The target was a bacterial cysteine-rich CPCC domain-containing protein: MTDNNKSYTCPVCGYLVFAEPPGSYDICPICFWEDDIVQIAYPDMAGGANNVSLIEAQNSFVRFGVSEQRFKENVREASAEDKRDQFWRPINLDKDIYLHWDSDEDQARWQAYKDEPSPRLYYWRDDYWLRQTQQNNQGDG

The starting design was a 65-residue minibinder: NEELEKMSLEELAKYVPPPFLESIAKMLRKRAERDGTPEAIEESMAQVRQTLLMIAENKVRKAAQ

No binding measurements enter this account; every structure and outcome is a prediction.

The site was built largely from target loops, with short stretches of strand and helix. The binder's third helix ran from a hydrophobic patch (target V38, Y42 and W110), past target Y25, to the acidic target E34. Its fourth helix followed the target's M45–N51 loop, rich in exposed backbone, and reached target W101, D102 and D104. Each variant was made from the best design so far, called the parent.

## S23N, I24L, T37S

Binder S23 made a backbone hydrogen bond to target Y25, while I24 and T37 had no lasting contacts. Predicted binding was judged better than the starting design's. N23 kept that bond, added hydrogen bonds to target Y25 and D36, and rested against V38. L24 only grazed target G48 and S37 stayed clear, so the longer polar reach of asparagine was the likeliest explanation. All three substitutions were carried forward.

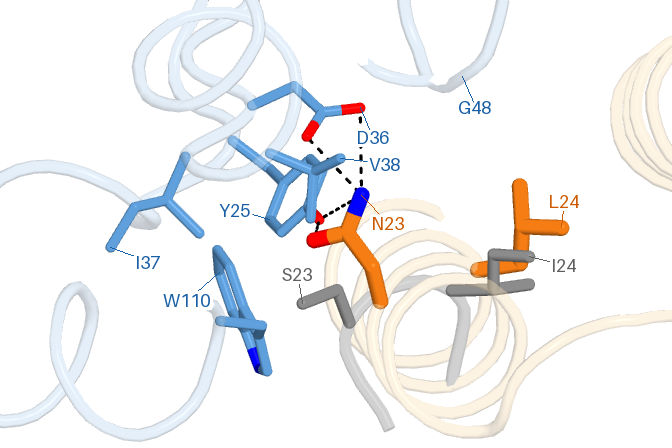
S23N and I24L near target Y25, D36, V38 and G48, with old side chains gray, new ones orange and target residues blue. Throughout, dashed lines are the polar contacts of just the one model drawn; the description keeps to bonds found in a majority of the models.

## N23V, K26N, M54I

Binder N23 bridged target Y25 and D36, K26 contacted target G23 and Y25, and M54 covered target M45, A46 and W101. This variant was modelled as a far weaker binder than the parent. V23 retained only target V38, N26 hardly reached the target, and I54 traded target M45 and W101 for G47 and N51. Valine's inability to replace the amide's hydrogen bonds probably contributed.

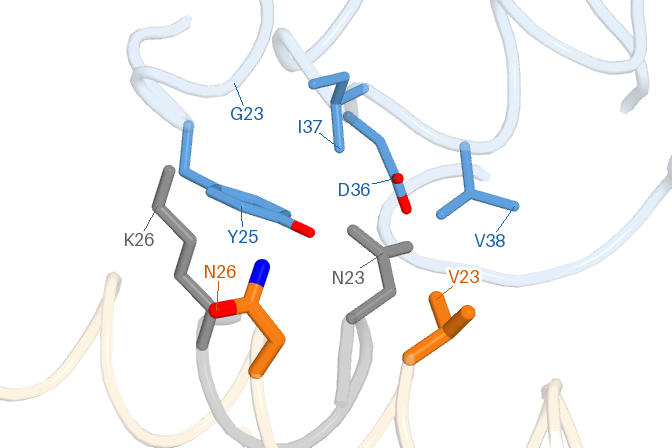
N23V and K26N beside target G23, Y25, D36 and V38.

## E22K, K26N, M27W

Binder E22 had no steady partner, K26 contacted target G23 and Y25, and M27 lay against target Y25 and A49. The computed verdict was strongly destabilizing for binding. K22 remained free, N26 lost the bond to target G23, and W27 kept methionine's partners while hydrogen-bonding to target E34. These contacts did not explain so large a drop.

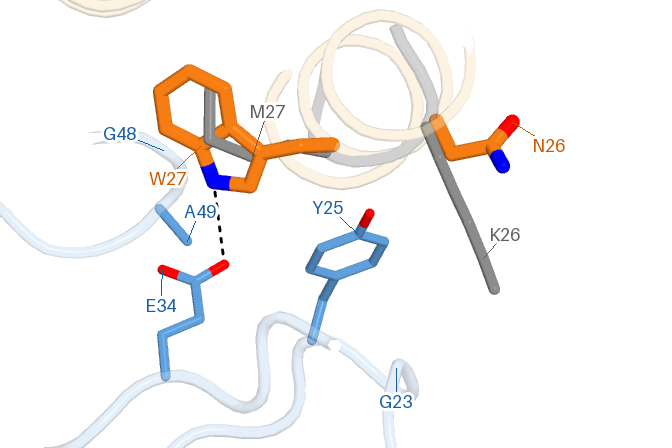
M27W and K26N with target G23, Y25, E34 and A49.

## K30M, R31Y, Q47S

Binder K30 leaned on target Y25, R31 bonded to target E34 and A49, and Q47 hydrogen-bonded to target G48, A49 and N51. This variant was expected to bind far more weakly than the parent. It could not be placed reliably on the target, perhaps because so much of the polar network went at once.

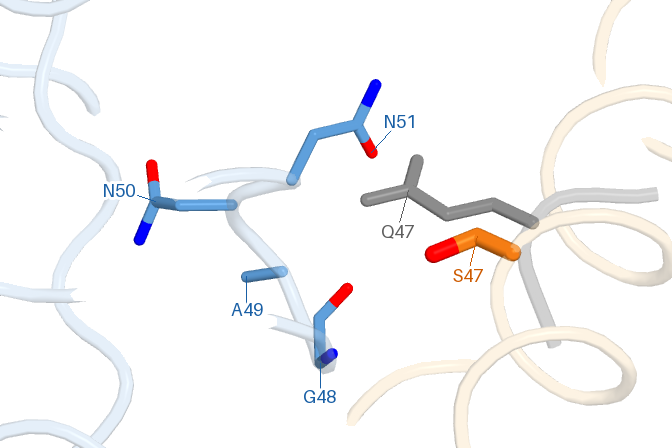
Q47S by the target's G48–N51 stretch.

## R31M, N58R

Binder R31 formed a salt bridge with target E34 and bonded to the A49 backbone; N58 touched target W101. In the prediction, this looked like a big step backward. M31 merely rested on target A49. R58 gained a salt bridge to target D102, which apparently could not compensate.

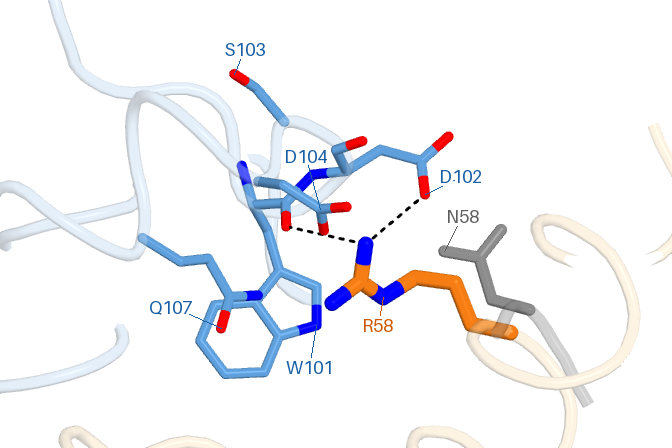
N58R next to target W101 and D102.

## R34Q, E43D, K62F

Binder R34 engaged target Y25, I27 and E34, E43 had no steady partner, and K62 bonded to target D102 and D104. The substitutions produced much looser predicted binding. Q34 only brushed target Y25 and D26, and neither D43 nor F62 held a contact. Removing positive charges opposite both acidic patches was the probable cause.

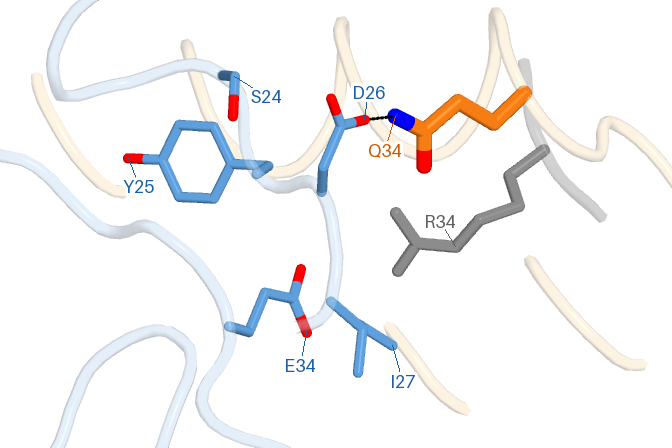
R34Q facing target Y25, I27 and E34.

## K30G, K62E

Binder K30 rested on target Y25, and K62 paired with target D104 and the D102 backbone. Modelled binding was judged far worse than the parent's. G30 lost contact, and E62 brought a negative charge close to target D102. Repulsion there, and a helix loosened by glycine, could both have contributed.

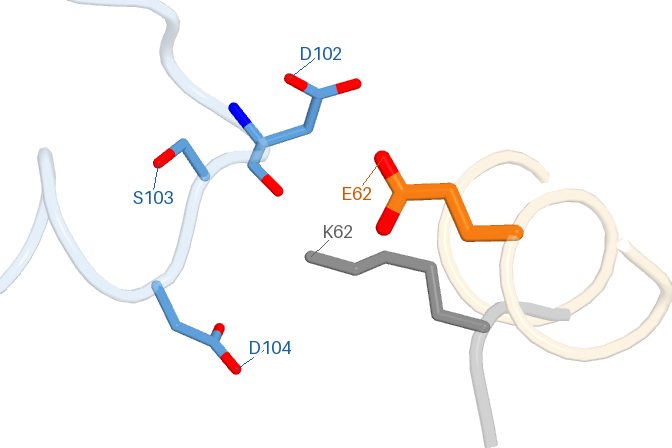
K62E near target D102 and D104.

## F20L, Q47A, T51S

Binder F20 nestled among target V38, Y42, M45, W101 and Q107, while Q47 and T51 hydrogen-bonded to the loop around target G48. The variant was a much weaker binder in the model. L20 reached only target V38 and A47 lost glutamine's bonds, although S51 still bonded to target G48. The smaller side chains probably left the interface underfilled.

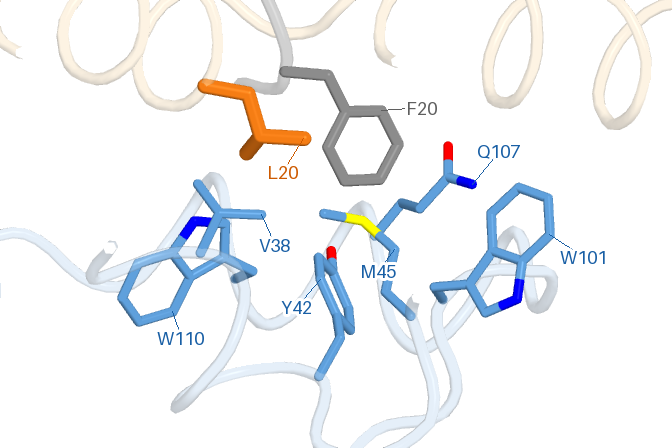
F20L among target V38, Y42, M45 and W110.

## F20L, K30Q, R34F

Binder F20 filled the hydrophobic patch, K30 touched target Y25, and R34 linked target Y25, I27 and E34. The combination was computed to be severely destabilizing for binding. No dependable pose emerged, so blaming the lost ring at 20 and lost charge at 34 remained conjecture.

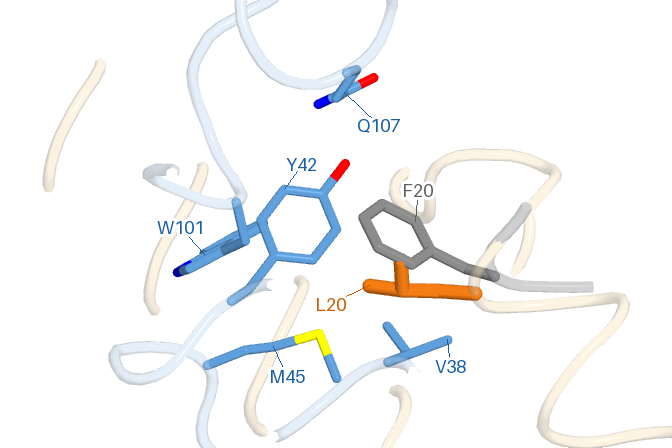
F20L with target V38, M45, W101 and Q107.

## R31Y, K62P

Binder R31 and K62 formed salt bridges with target E34 and D104, respectively. One would have expected much weaker binding from this variant's model. Y31 hydrogen-bonded to target E34, P62 made no lasting contact, and the binder shifted, breaking N23's bonds to target Y25. Besides the lost charges, proline may have disturbed the helix end.

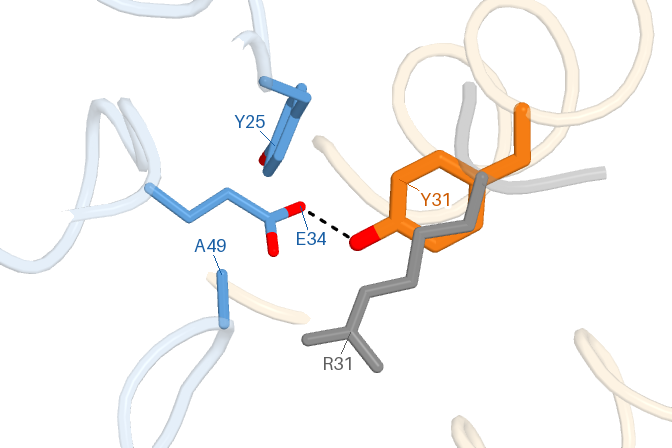
R31Y beside target Y25, E34 and A49.

## T51E, N58W

Binder T51 sat on target G47 and bonded to the G48 backbone, while N58 touched target W101. Frankly, the prediction looked like a major setback. W58 contacted target D44, M45 and W101, but in a shifted pose where E51 scarcely met the loop. A long, charged side chain probably fitted poorly so close to the target backbone.

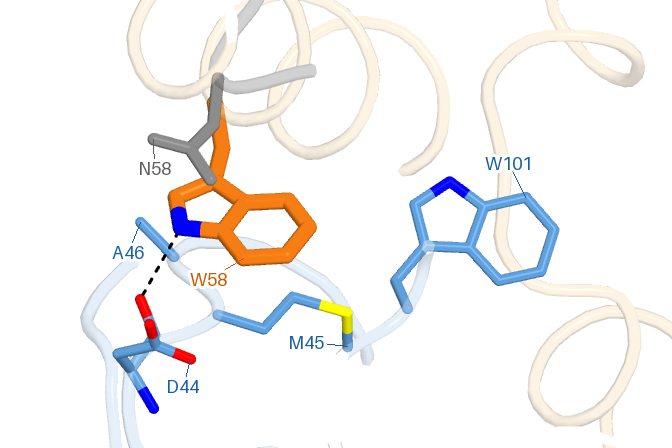
N58W with target D44, M45 and W101, the parent overlaid on the new pose.

## R31L, Q47R

Binder R31 paired with target E34, and Q47 bonded to target G48, A49 and N51. These substitutions gave far looser computed binding. R47 formed its own salt bridge to target E34, which L31 barely reached, but the loop hydrogen bonds vanished. Relocating the charge seemed a poor replacement for that network.

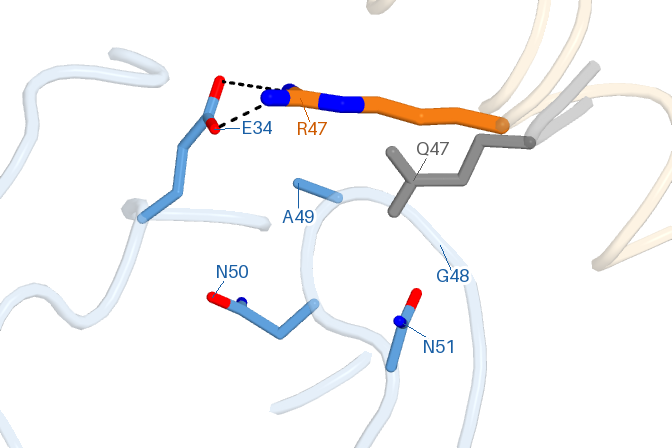
Q47R near target E34, G48, A49 and N51.

## K30H, R31F, I55W

Binder K30 touched target Y25, R31 bonded to target E34 and A49, and I55 lay against target M45 and W101. Predicted binding was rated far below the parent's. H30 kept its partner and W55 added a bond to the target A46 backbone, but F31 offered only packing. Extra aromatic surface apparently did not make up for arginine's polar bonds.

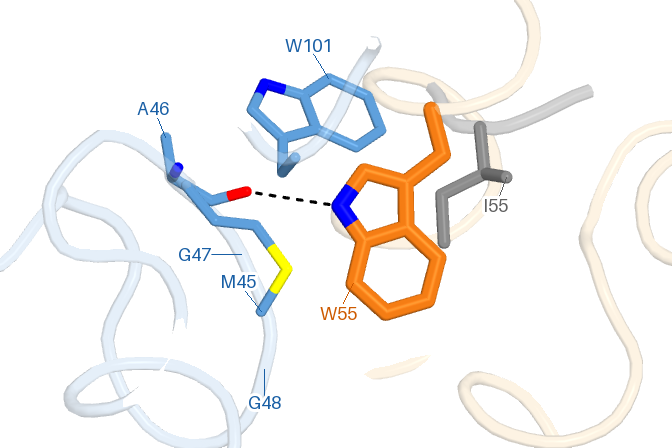
I55W against target M45, A46 and W101.

## P19S, N23M, M54K

Binder P19 rested on target W110, N23 bridged target Y25 and D36, and M54 covered target M45, A46 and W101. The result was predicted to be a far weaker binder. S19 and K54 hydrogen-bonded to target W110 and A46 in place of packing, while M23 packed against target Y25 and I37 but lost D36. Polar and greasy groups had plausibly been mismatched to their surroundings.

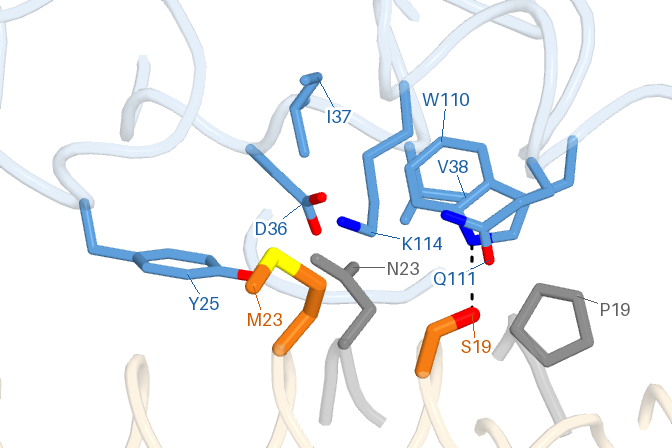
N23M and P19S with target Y25, D36, I37 and W110.

## N23D, T51N, K62A

Binder N23 hydrogen-bonded to target Y25 and D36, T51 to target G48, and K62 to target D102. The modelled effect was heavily destabilizing for binding. The new asparagine bonded to target G47 and G48, but D23 faced the like charge of target D36, and A62 gave up lysine's contacts, including the bridge to target D104. Poorer electrostatics seemed the likely reason.

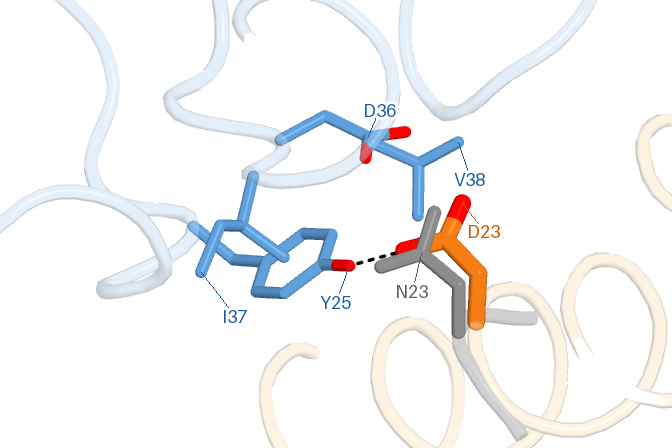
N23D beside target Y25, D36 and V38.

## K30Q, M54S

Binder K30 lay on target Y25, and M54 on target M45, A46 and W101. The variant was expected to bind more weakly than the parent. Q30 preserved its contact, whereas S54 just grazed target W101, which pointed to lost hydrophobic packing at 54.

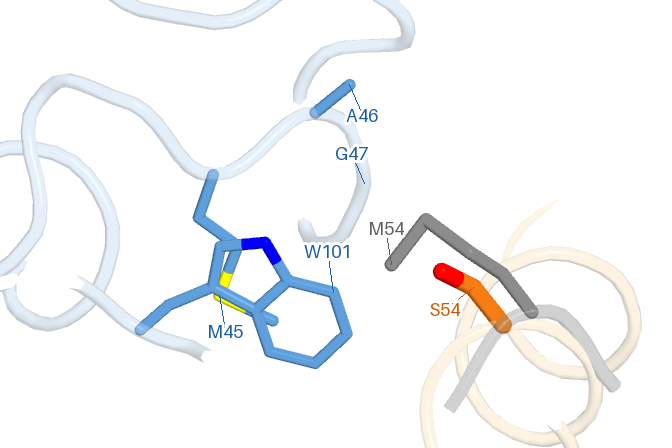
M54S by target M45, A46 and W101.

## P17R, F20K, R31K

Binder P17 skimmed target Q107, F20 occupied the hydrophobic patch, and R31 bonded to target E34 and A49. This looked like a large step backward in predicted binding, with no trustworthy pose. Lysine may have suited neither the greasy surroundings of 20 nor the bonding geometry at 31.

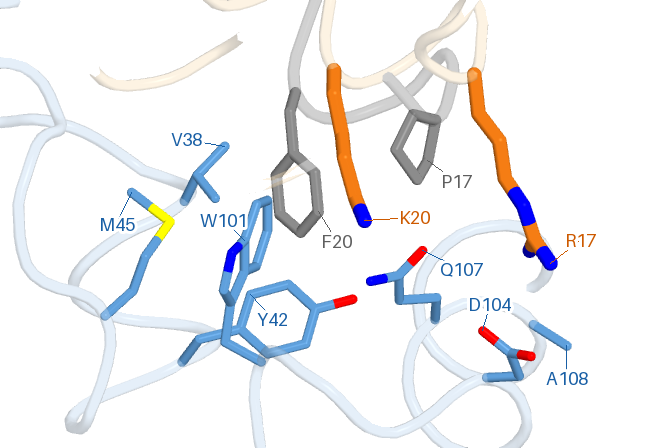
F20K and P17R near target V38, M45, W101 and Q107.

## P19F, K26G

Binder P19 touched only target W110, while K26 bonded to the target G23 backbone and leaned on Y25. The pair produced tighter predicted binding and became the new parent. F19 spread across target V38, Y42, Q107 and W110, G26 hardly met target Y25, and binder E43 gained a salt bridge to target R70. Fuller coverage of the hydrophobic patch probably outweighed lysine's lost contacts, though neither substitution was tested alone.

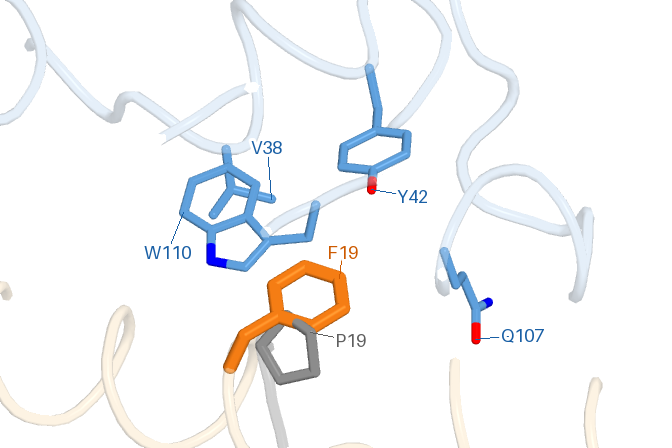
P19F among target V38, Y42, Q107 and W110.

## F20Q, G26W, K59T

Binder F20 now contacted target V38, M45 and Q107, G26 grazed target Y25, and K59 bonded to target D104 and Q107. Computed binding was judged worse, and the parent was kept. W26 settled on target Y25, but Q20 retained only target M45 and T59 lost contact. The new packing apparently did not repay those losses.

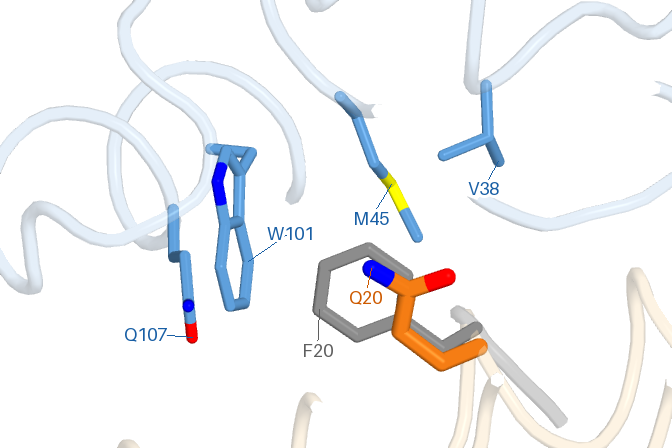
F20Q with target V38, M45 and Q107.

## The final design and what the target favored

The best design carried P19F, S23N, I24L, K26G and T37S, and was predicted to bind far better than the start, with a confidently modelled interface: NEELEKMSLEELAKYVPPFFLENLAGMLRKRAERDGSPEAIEESMAQVRQTLLMIAENKVRKAAQ

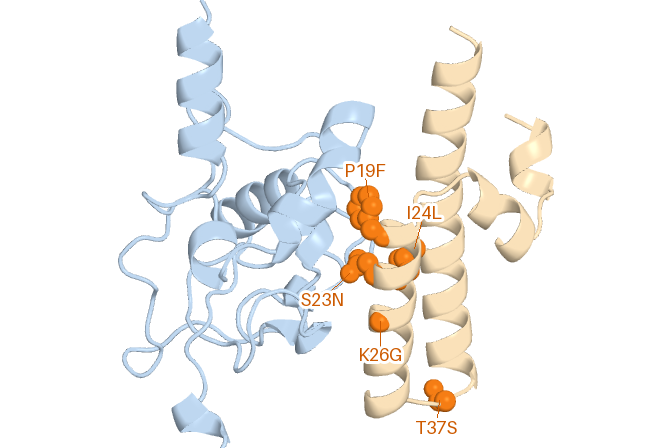
The final complex, with the target pale blue, the binder pale orange and side chains that differ from the start as orange spheres.

Because substitutions always came in groups, the preferences at single positions were inferred. The predictions favored aromatic rings at binder 19 and 20, over the patch around target V38, and hydrophobic side chains such as M54 and I55 against target M45 and its neighbors. At binder 23 they favored a neutral amide able to bond to target Y25 and D36, with M27 packed nearby. Binder Q47 and T51 suited the exposed backbone around target G48.

The models also favored positive charge opposite the acidic patches: binder R31 and R34 at target E34, and K59 and K62 at target D104. Binder 26 could do without a side chain, at least alongside F19. The changes to avoid, on these predictions, were replacing R31 or K62, putting smaller or polar residues at 20 or 54, and introducing acids at 23, 51 or 62.